The target is a winged helix-turn-helix domain-containing protein from Bacillota, possibly just one domain of it, and the binder is an 89-residue minibinder.

Target sequence: MKYKDISLNPDTHEVLQREQVLDLTTKEYELLKYLLSNQKMILTREQILNHVWGKDYFGDVRTVDTHIRRLRKKLGESYIQTKIGTGYIMGDINE

Starting binder sequence: SEEEQKRALIALLDILIGLAEAGKVEKLANEFENFMPAIALPVKKIIKEEAKEAVRVHNDVLSADTEEEQKKHREELIKVFEKIKKKLQ

The two are predicted to dock like this:
Amino acid sequence: MKYKDISLNPDTHEVLQREQVLDLTTKEYELLKYLLSNQKMILTREQILNHVWGKDYFGDVRTVDTHIRRLRKKLGESYIQTKIGTGYIMGDINE
Amino acid sequence: SEEEQKRALIALLDILIGLAEAGKVEKLANEFENFMPAIALPVKKIIKEEAKEAVRVHNDVLSADTEEEQKKHREELIKVFEKIKKKLQ
């Protein structure tokens, strides 16, 4: 799975940026994988929460925001866009 | 059994407390996120409100901008974990 200089191997769980290993927590990996699988699609916070954490998780959509911030800190700011009031997208529709 | 599930949860909470005390935020996050979805339904009912509080405070730890702020929230998180342990005993 690829987007710009990011590659994710779902068989090995290895994530590379510019061919260097990224160290992600389990949930950061699953979040990135979900975004990569749905490029150019706006994913709502609820969709992300339910897919990555599950329906019975004690958290709310703020958990998603926290993990997006952490993922941006590790990847850089240009990979994941916030669509205010709607959710998050990987890949600009206008690219 | 429910009692085995409570003992397993108490053991995991002790691990999380140790990680929070040591300031090992990345390991804490990984263990916390694996632990919380695995709590069995009968135990979830007992600790529902405390588990919600733990998630909120854990998010505060992860969002902290300074070491001082992070330490404050790690201490708060430890208190919530101790509260959960008390409820399970």

The site on the target includes a polar stretch from D23 to E28, a region where W53 precedes a loop carrying D56, Y57, F58 and G59, and a largely basic helical surface formed by R62, T63, T66, H67, R69, R70, K73 and K74. All structures here, and all verdicts on whether a mutation helps binding, are computed rather than measured.

The first candidate combines I39Y and N59H. In the starting binder, loop residue I39 only grazes the target's F58, while N59 on helix 3 hydrogen-bonds to the target's T63 and rests against T66. Predicted affinity decreases sharply, and the binder can no longer be placed reliably on the target. Either ring may be too bulky for its position, but their effects cannot be separated.

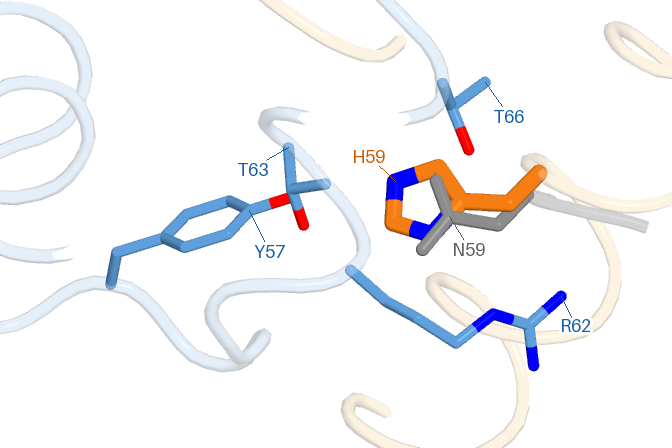
N59H beside the target's Y57, R62, T63 and T66, with the old side chain in gray, the new one in orange and target residues in blue. Here and below, any dashes link polar atoms that lie close in one sampled model; only those that persist from model to model count as bonds in the text.

With the starting design still the running best, L62S replaces a helix 3 leucine that lies against the target's T66 and R70. Predicted affinity decreases, and no dependable bound arrangement emerges. Leucine probably covers the threonine's methyl group and the hydrocarbon stem of the arginine, which a small polar serine cannot do.

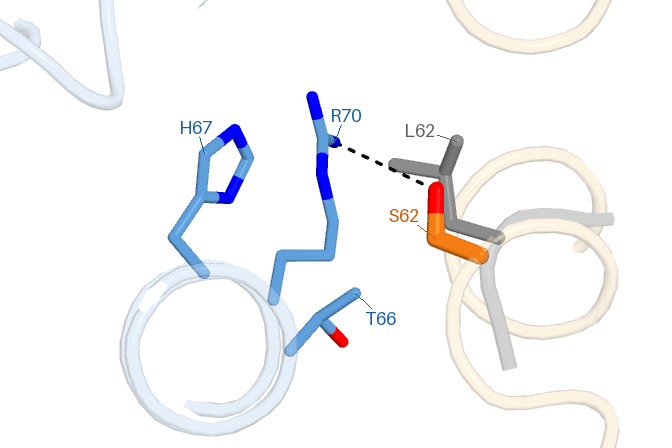
L62S with the target's T66, H67 and R70.

N34F puts an aromatic ring on helix 2, where the asparagine makes only glancing contact with the target's T26. Predicted affinity is essentially unchanged, and the mutation is not kept. The phenylalanine finds no lasting partner, suggesting a peripheral position. Elsewhere, the binder's D65 gains a salt bridge to the target's K73, without evident benefit.

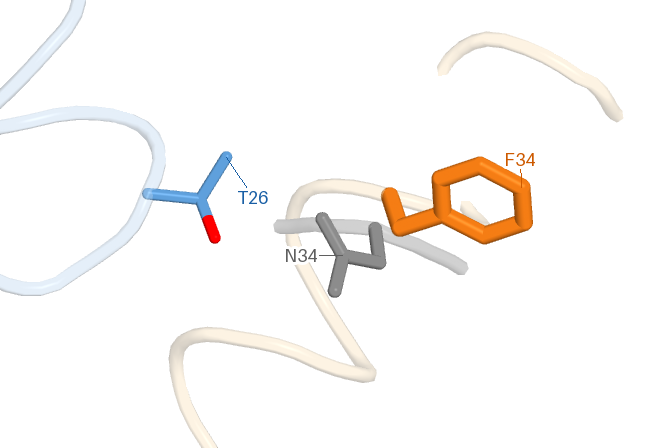
N34F near the target's T26.

D65N removes the charge from a binder loop residue that forms a salt bridge with the target's R69. Predicted affinity holds about level, so the running best stays as it is. The asparagine hydrogen-bonds to the same arginine, and a neutral polar partner seems to be enough here.

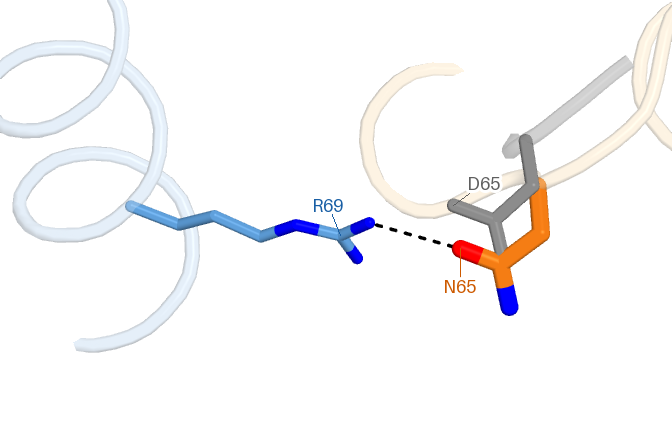
D65N and the target's R69.

The next candidate pairs N30D with L62A. On helix 2, N30 hydrogen-bonds to both the backbone and the side chain of the target's T26, while the binder's L62 covers the target's T66 and R70. The pair decreases predicted affinity and leaves the binding geometry uncertain. Aspartate lacks the amide's hydrogen-bond donor and alanine lacks most of leucine's surface, so either could be responsible.

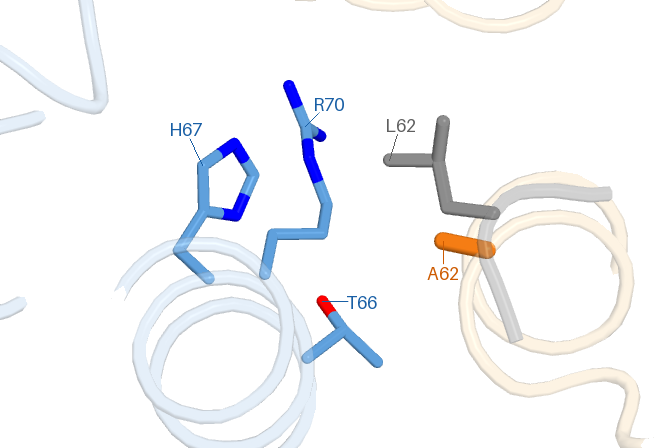
L62A with the target's T66, H67 and R70.

V55N makes a helix 3 position polar, where valine sits against the target's Y57, F58 and G59. There is little change in predicted affinity, and valine stays. The asparagine still touches both rings and hydrogen-bonds to the F58 backbone. The binder's K48 gains contact with F58, but its M36 loses both rings, and its N59 switches its hydrogen bond from the target's T63 to T66. These gains and losses may cancel.

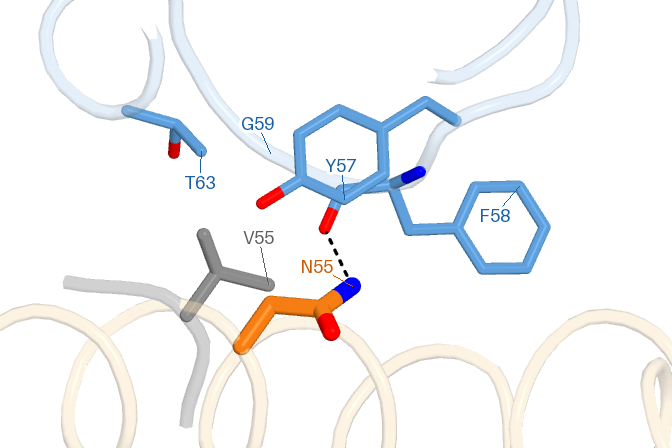
V55N among the target's Y57, F58, G59 and T63.

E26R reverses a charge on helix 2. The glutamate forms salt bridges with the target's R70 and K74, though it also lies near the target's negatively charged E28. Predicted affinity decreases, with no trustworthy model of the complex. Arginine would likely turn attraction to the basic pair into repulsion, outweighing any relief near E28.

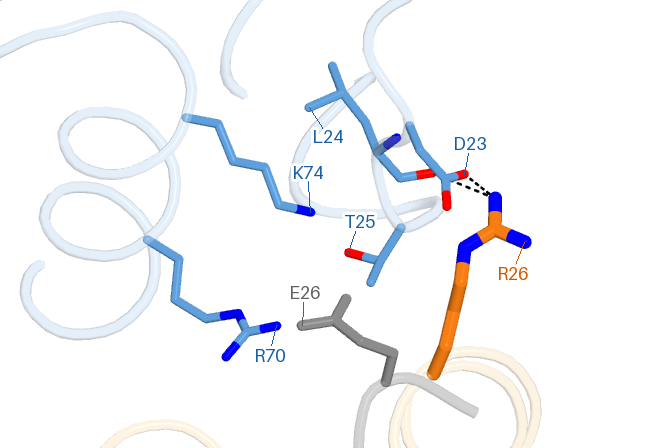
E26R with the target's D23, L24, T25, R70 and K74.

A51M lengthens a helix 3 side chain that touches the target's F58. Predicted affinity increases, and this candidate becomes the running best. Methionine keeps that contact, the binder's K48 joins it against the ring, and the binder's N34 gains a hydrogen bond to the target's T26. A flexible nonpolar chain probably covers the aromatic surface more fully than alanine's methyl group.

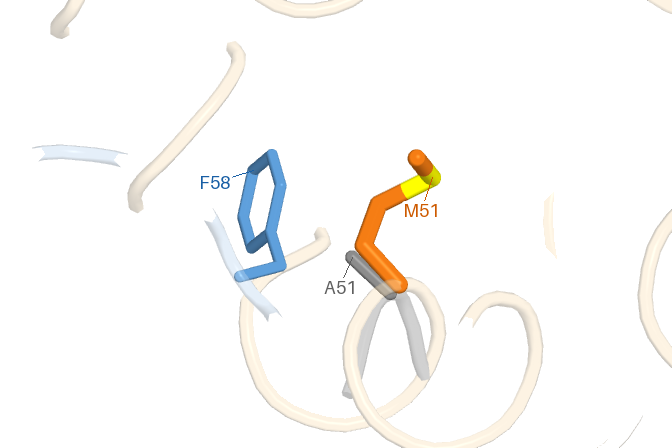
A51M beside the target's F58.

M51D then exchanges that methionine, lying against the target's F58, for aspartate. The result is a large decrease in predicted affinity, and the binder finds no convincing placement. A carboxylate is costly to strip of water, and a phenyl ring presumably offers little in return.

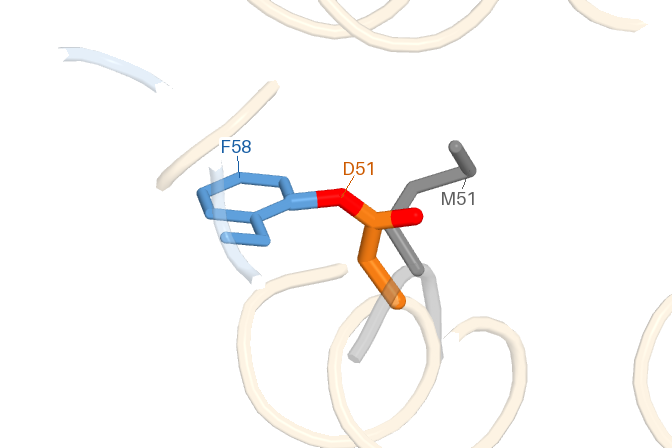
M51D beside the target's F58.

L62N swaps the leucine facing the target's T66 and R70 for an amide of similar shape. Predicted affinity decreases steeply, leaving no reliable contacts to inspect. Taken with the serine result, this suggests that the position needs nonpolar character as well as a suitable outline.

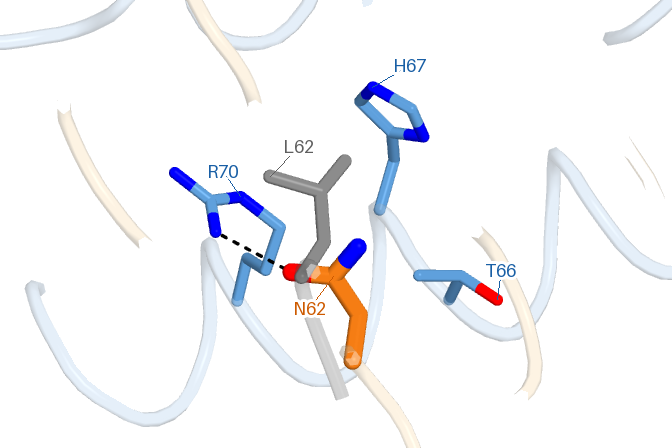
L62N with the target's T66, H67 and R70.

A40R places a long, positive side chain in a binder loop, where alanine has no persistent contact with the target. Predicted affinity increases greatly, and A40R joins A51M in the running best. The arginine has no stable target partner either. Elsewhere, the binder's I39 settles against the target's F58, and the binder's E33 moves its hydrogen bond from the target's H67 to W53. The binder's N34 and K52 lose their contacts with the target's T26 and F58, respectively. The loop may have shifted favorably, but the contacts do not explain so large a gain.

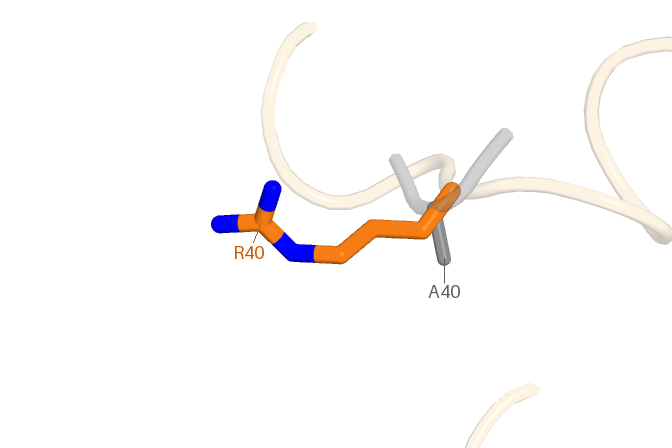
A40R, with no target residue near enough to be drawn.

I39L and M51A together alter two binder residues that now touch the target's F58. Predicted affinity decreases markedly. Both replacements still reach the ring, as does the binder's K52, but the hydrogen bonds from the binder's E33 to the target's W53 and from the binder's L62 backbone to the target's R70 disappear. Losing methionine plausibly contributes, given the earlier A51M result, while the share due to I39L is unknown.

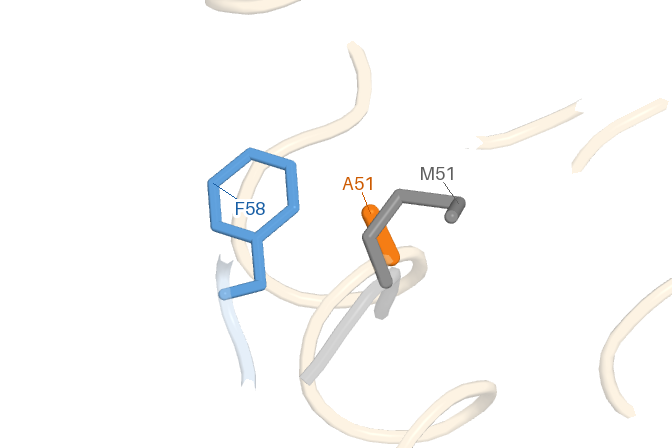
M51A beside the target's F58.

V55W introduces the largest side chain where valine, in the running best, meets the target's Y57 and G59. A large decrease in predicted affinity follows. Tryptophan lies against the target's Y57 and F58 instead, and contacts rearrange along helix 3: the binder's N59 leaves the target's T66, and the binder's S63 hydrogen-bonds to it. Since the compact asparagine is tolerated here, the likely problem is bulk that displaces the helix.

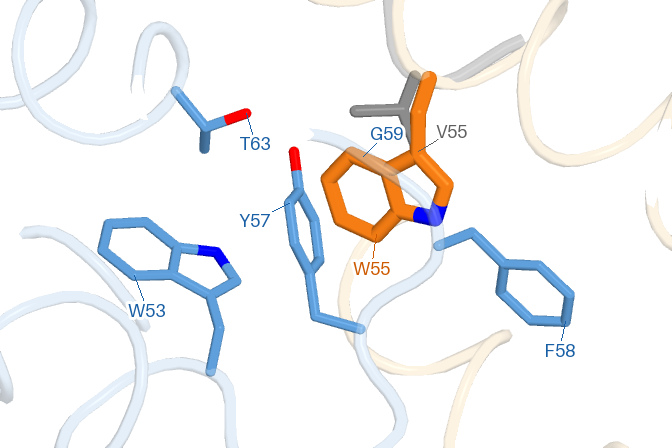
V55W among the target's W53, Y57, F58, G59 and T63.

L62Q puts a longer amide in place of the leucine, which contacts the target's T66 and R70 and hydrogen-bonds to R70 through its backbone. Predicted affinity decreases strongly. Glutamine retains only T66. The target's R70 trades its salt bridge with the binder's E26 for one with E33, and the binder's N30 loses the target's T25 and the T26 backbone. Leucine's nonpolar surface may therefore also hold R70 in position for neighboring interactions.

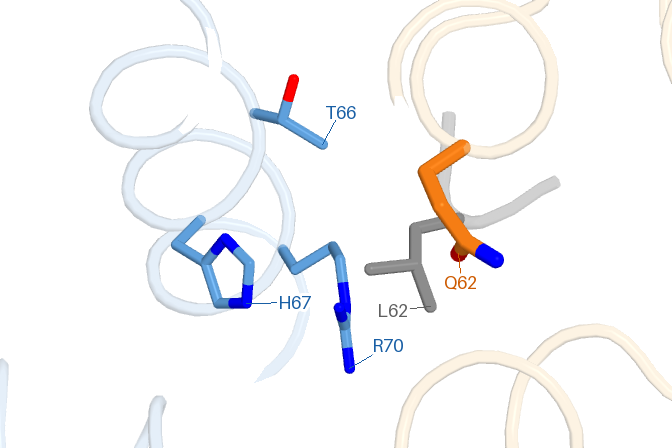
L62Q with the target's T66, H67 and R70.

Another candidate combines E26D and N59L. The binder's E26 pairs with the target's R70 and K74, while the binder's N59 touches the target's T63 and T66 and hydrogen-bonds to T63. Predicted affinity increases, and both mutations enter the running best. Aspartate keeps the salt bridges and adds contact with the target's T25, despite lying near the acidic D23 as well as E28. Leucine gives up the hydrogen bond but nestles against the target's R62, T63 and T66, probably using their nonpolar portions. Neither mutation can be credited alone.

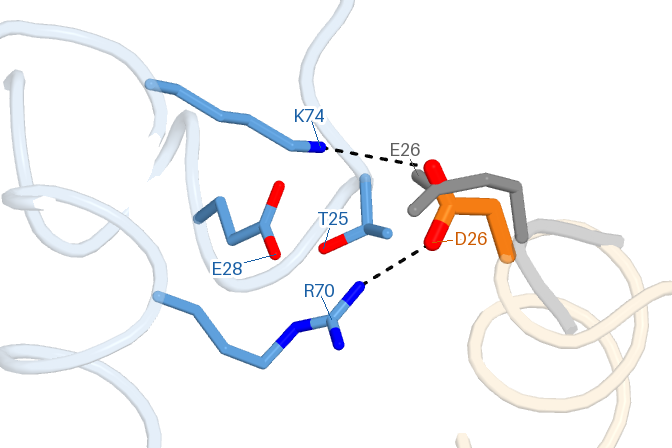
E26D with the target's T25, E28, R70 and K74.

N30Q and L59N lengthen the amide that meets the target's T25 and T26 and replace the leucine lying across the target's R62, T63 and T66. Together they decrease predicted affinity substantially. Glutamine keeps the hydrogen bonds to T26 and asparagine regains the one to T63, but binder positions 26 and 30 lose T25, and position 59 loses R62. Looser packing at either site could be the cause.

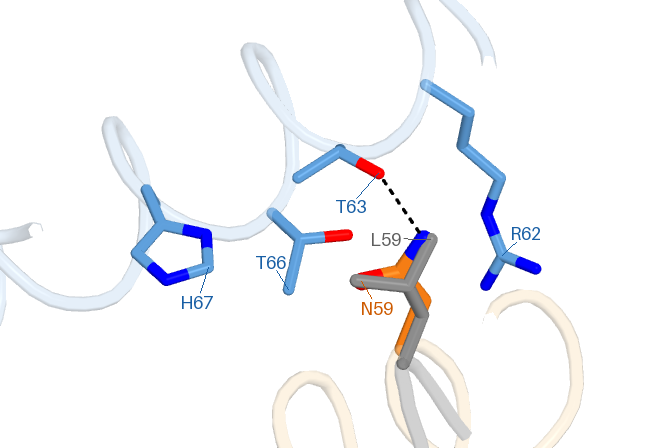
L59N with the target's R62, T63, T66 and H67.

The best design overall carries E26D, A40R, A51M and N59L. Its predicted affinity is far above that of the start, and its interface is modelled with confidence.

Final binder sequence: SEEEQKRALIALLDILIGLAEAGKVDKLANEFENFMPAIRLPVKKIIKEEMKEAVRVHLDVLSADTEEEQKKHREELIKVFEKIKKKLQ

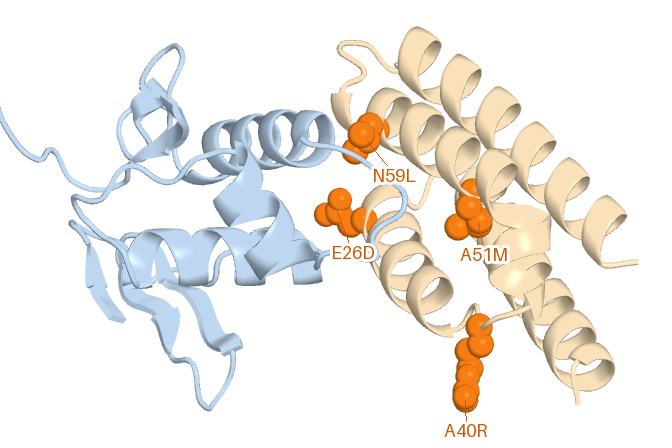
The whole final complex, with the target in pale blue, the binder in pale orange and the side chains that differ from the start as orange spheres.

The predictions favor a binder that surrounds the target's F58 with nonpolar surface, supplied here by M36, I39, M51 and probably the stems of K44 and K48. Binder position 51 does best with methionine and poorly with aspartate, while position 55 accepts compact valine or asparagine but not tryptophan. Arginine at binder position 40 is strongly favored, apparently indirectly.

Along the target's basic helix, the predictions favor leucine at binder position 62, where every smaller or polar replacement tried is disfavored. They also favor an acid over arginine at position 26, facing the target's R70 and K74, with aspartate there and leucine at 59 supported as a pair. The binder's N30 and E33 supply hydrogen bonds to the target's T26 and W53, and binder position 65 can meet the target's R69 with either an acid or an amide. Changes at binder positions 30 and 39 appear only in disfavored pairs, so keeping asparagine and isoleucine there is the cautious choice.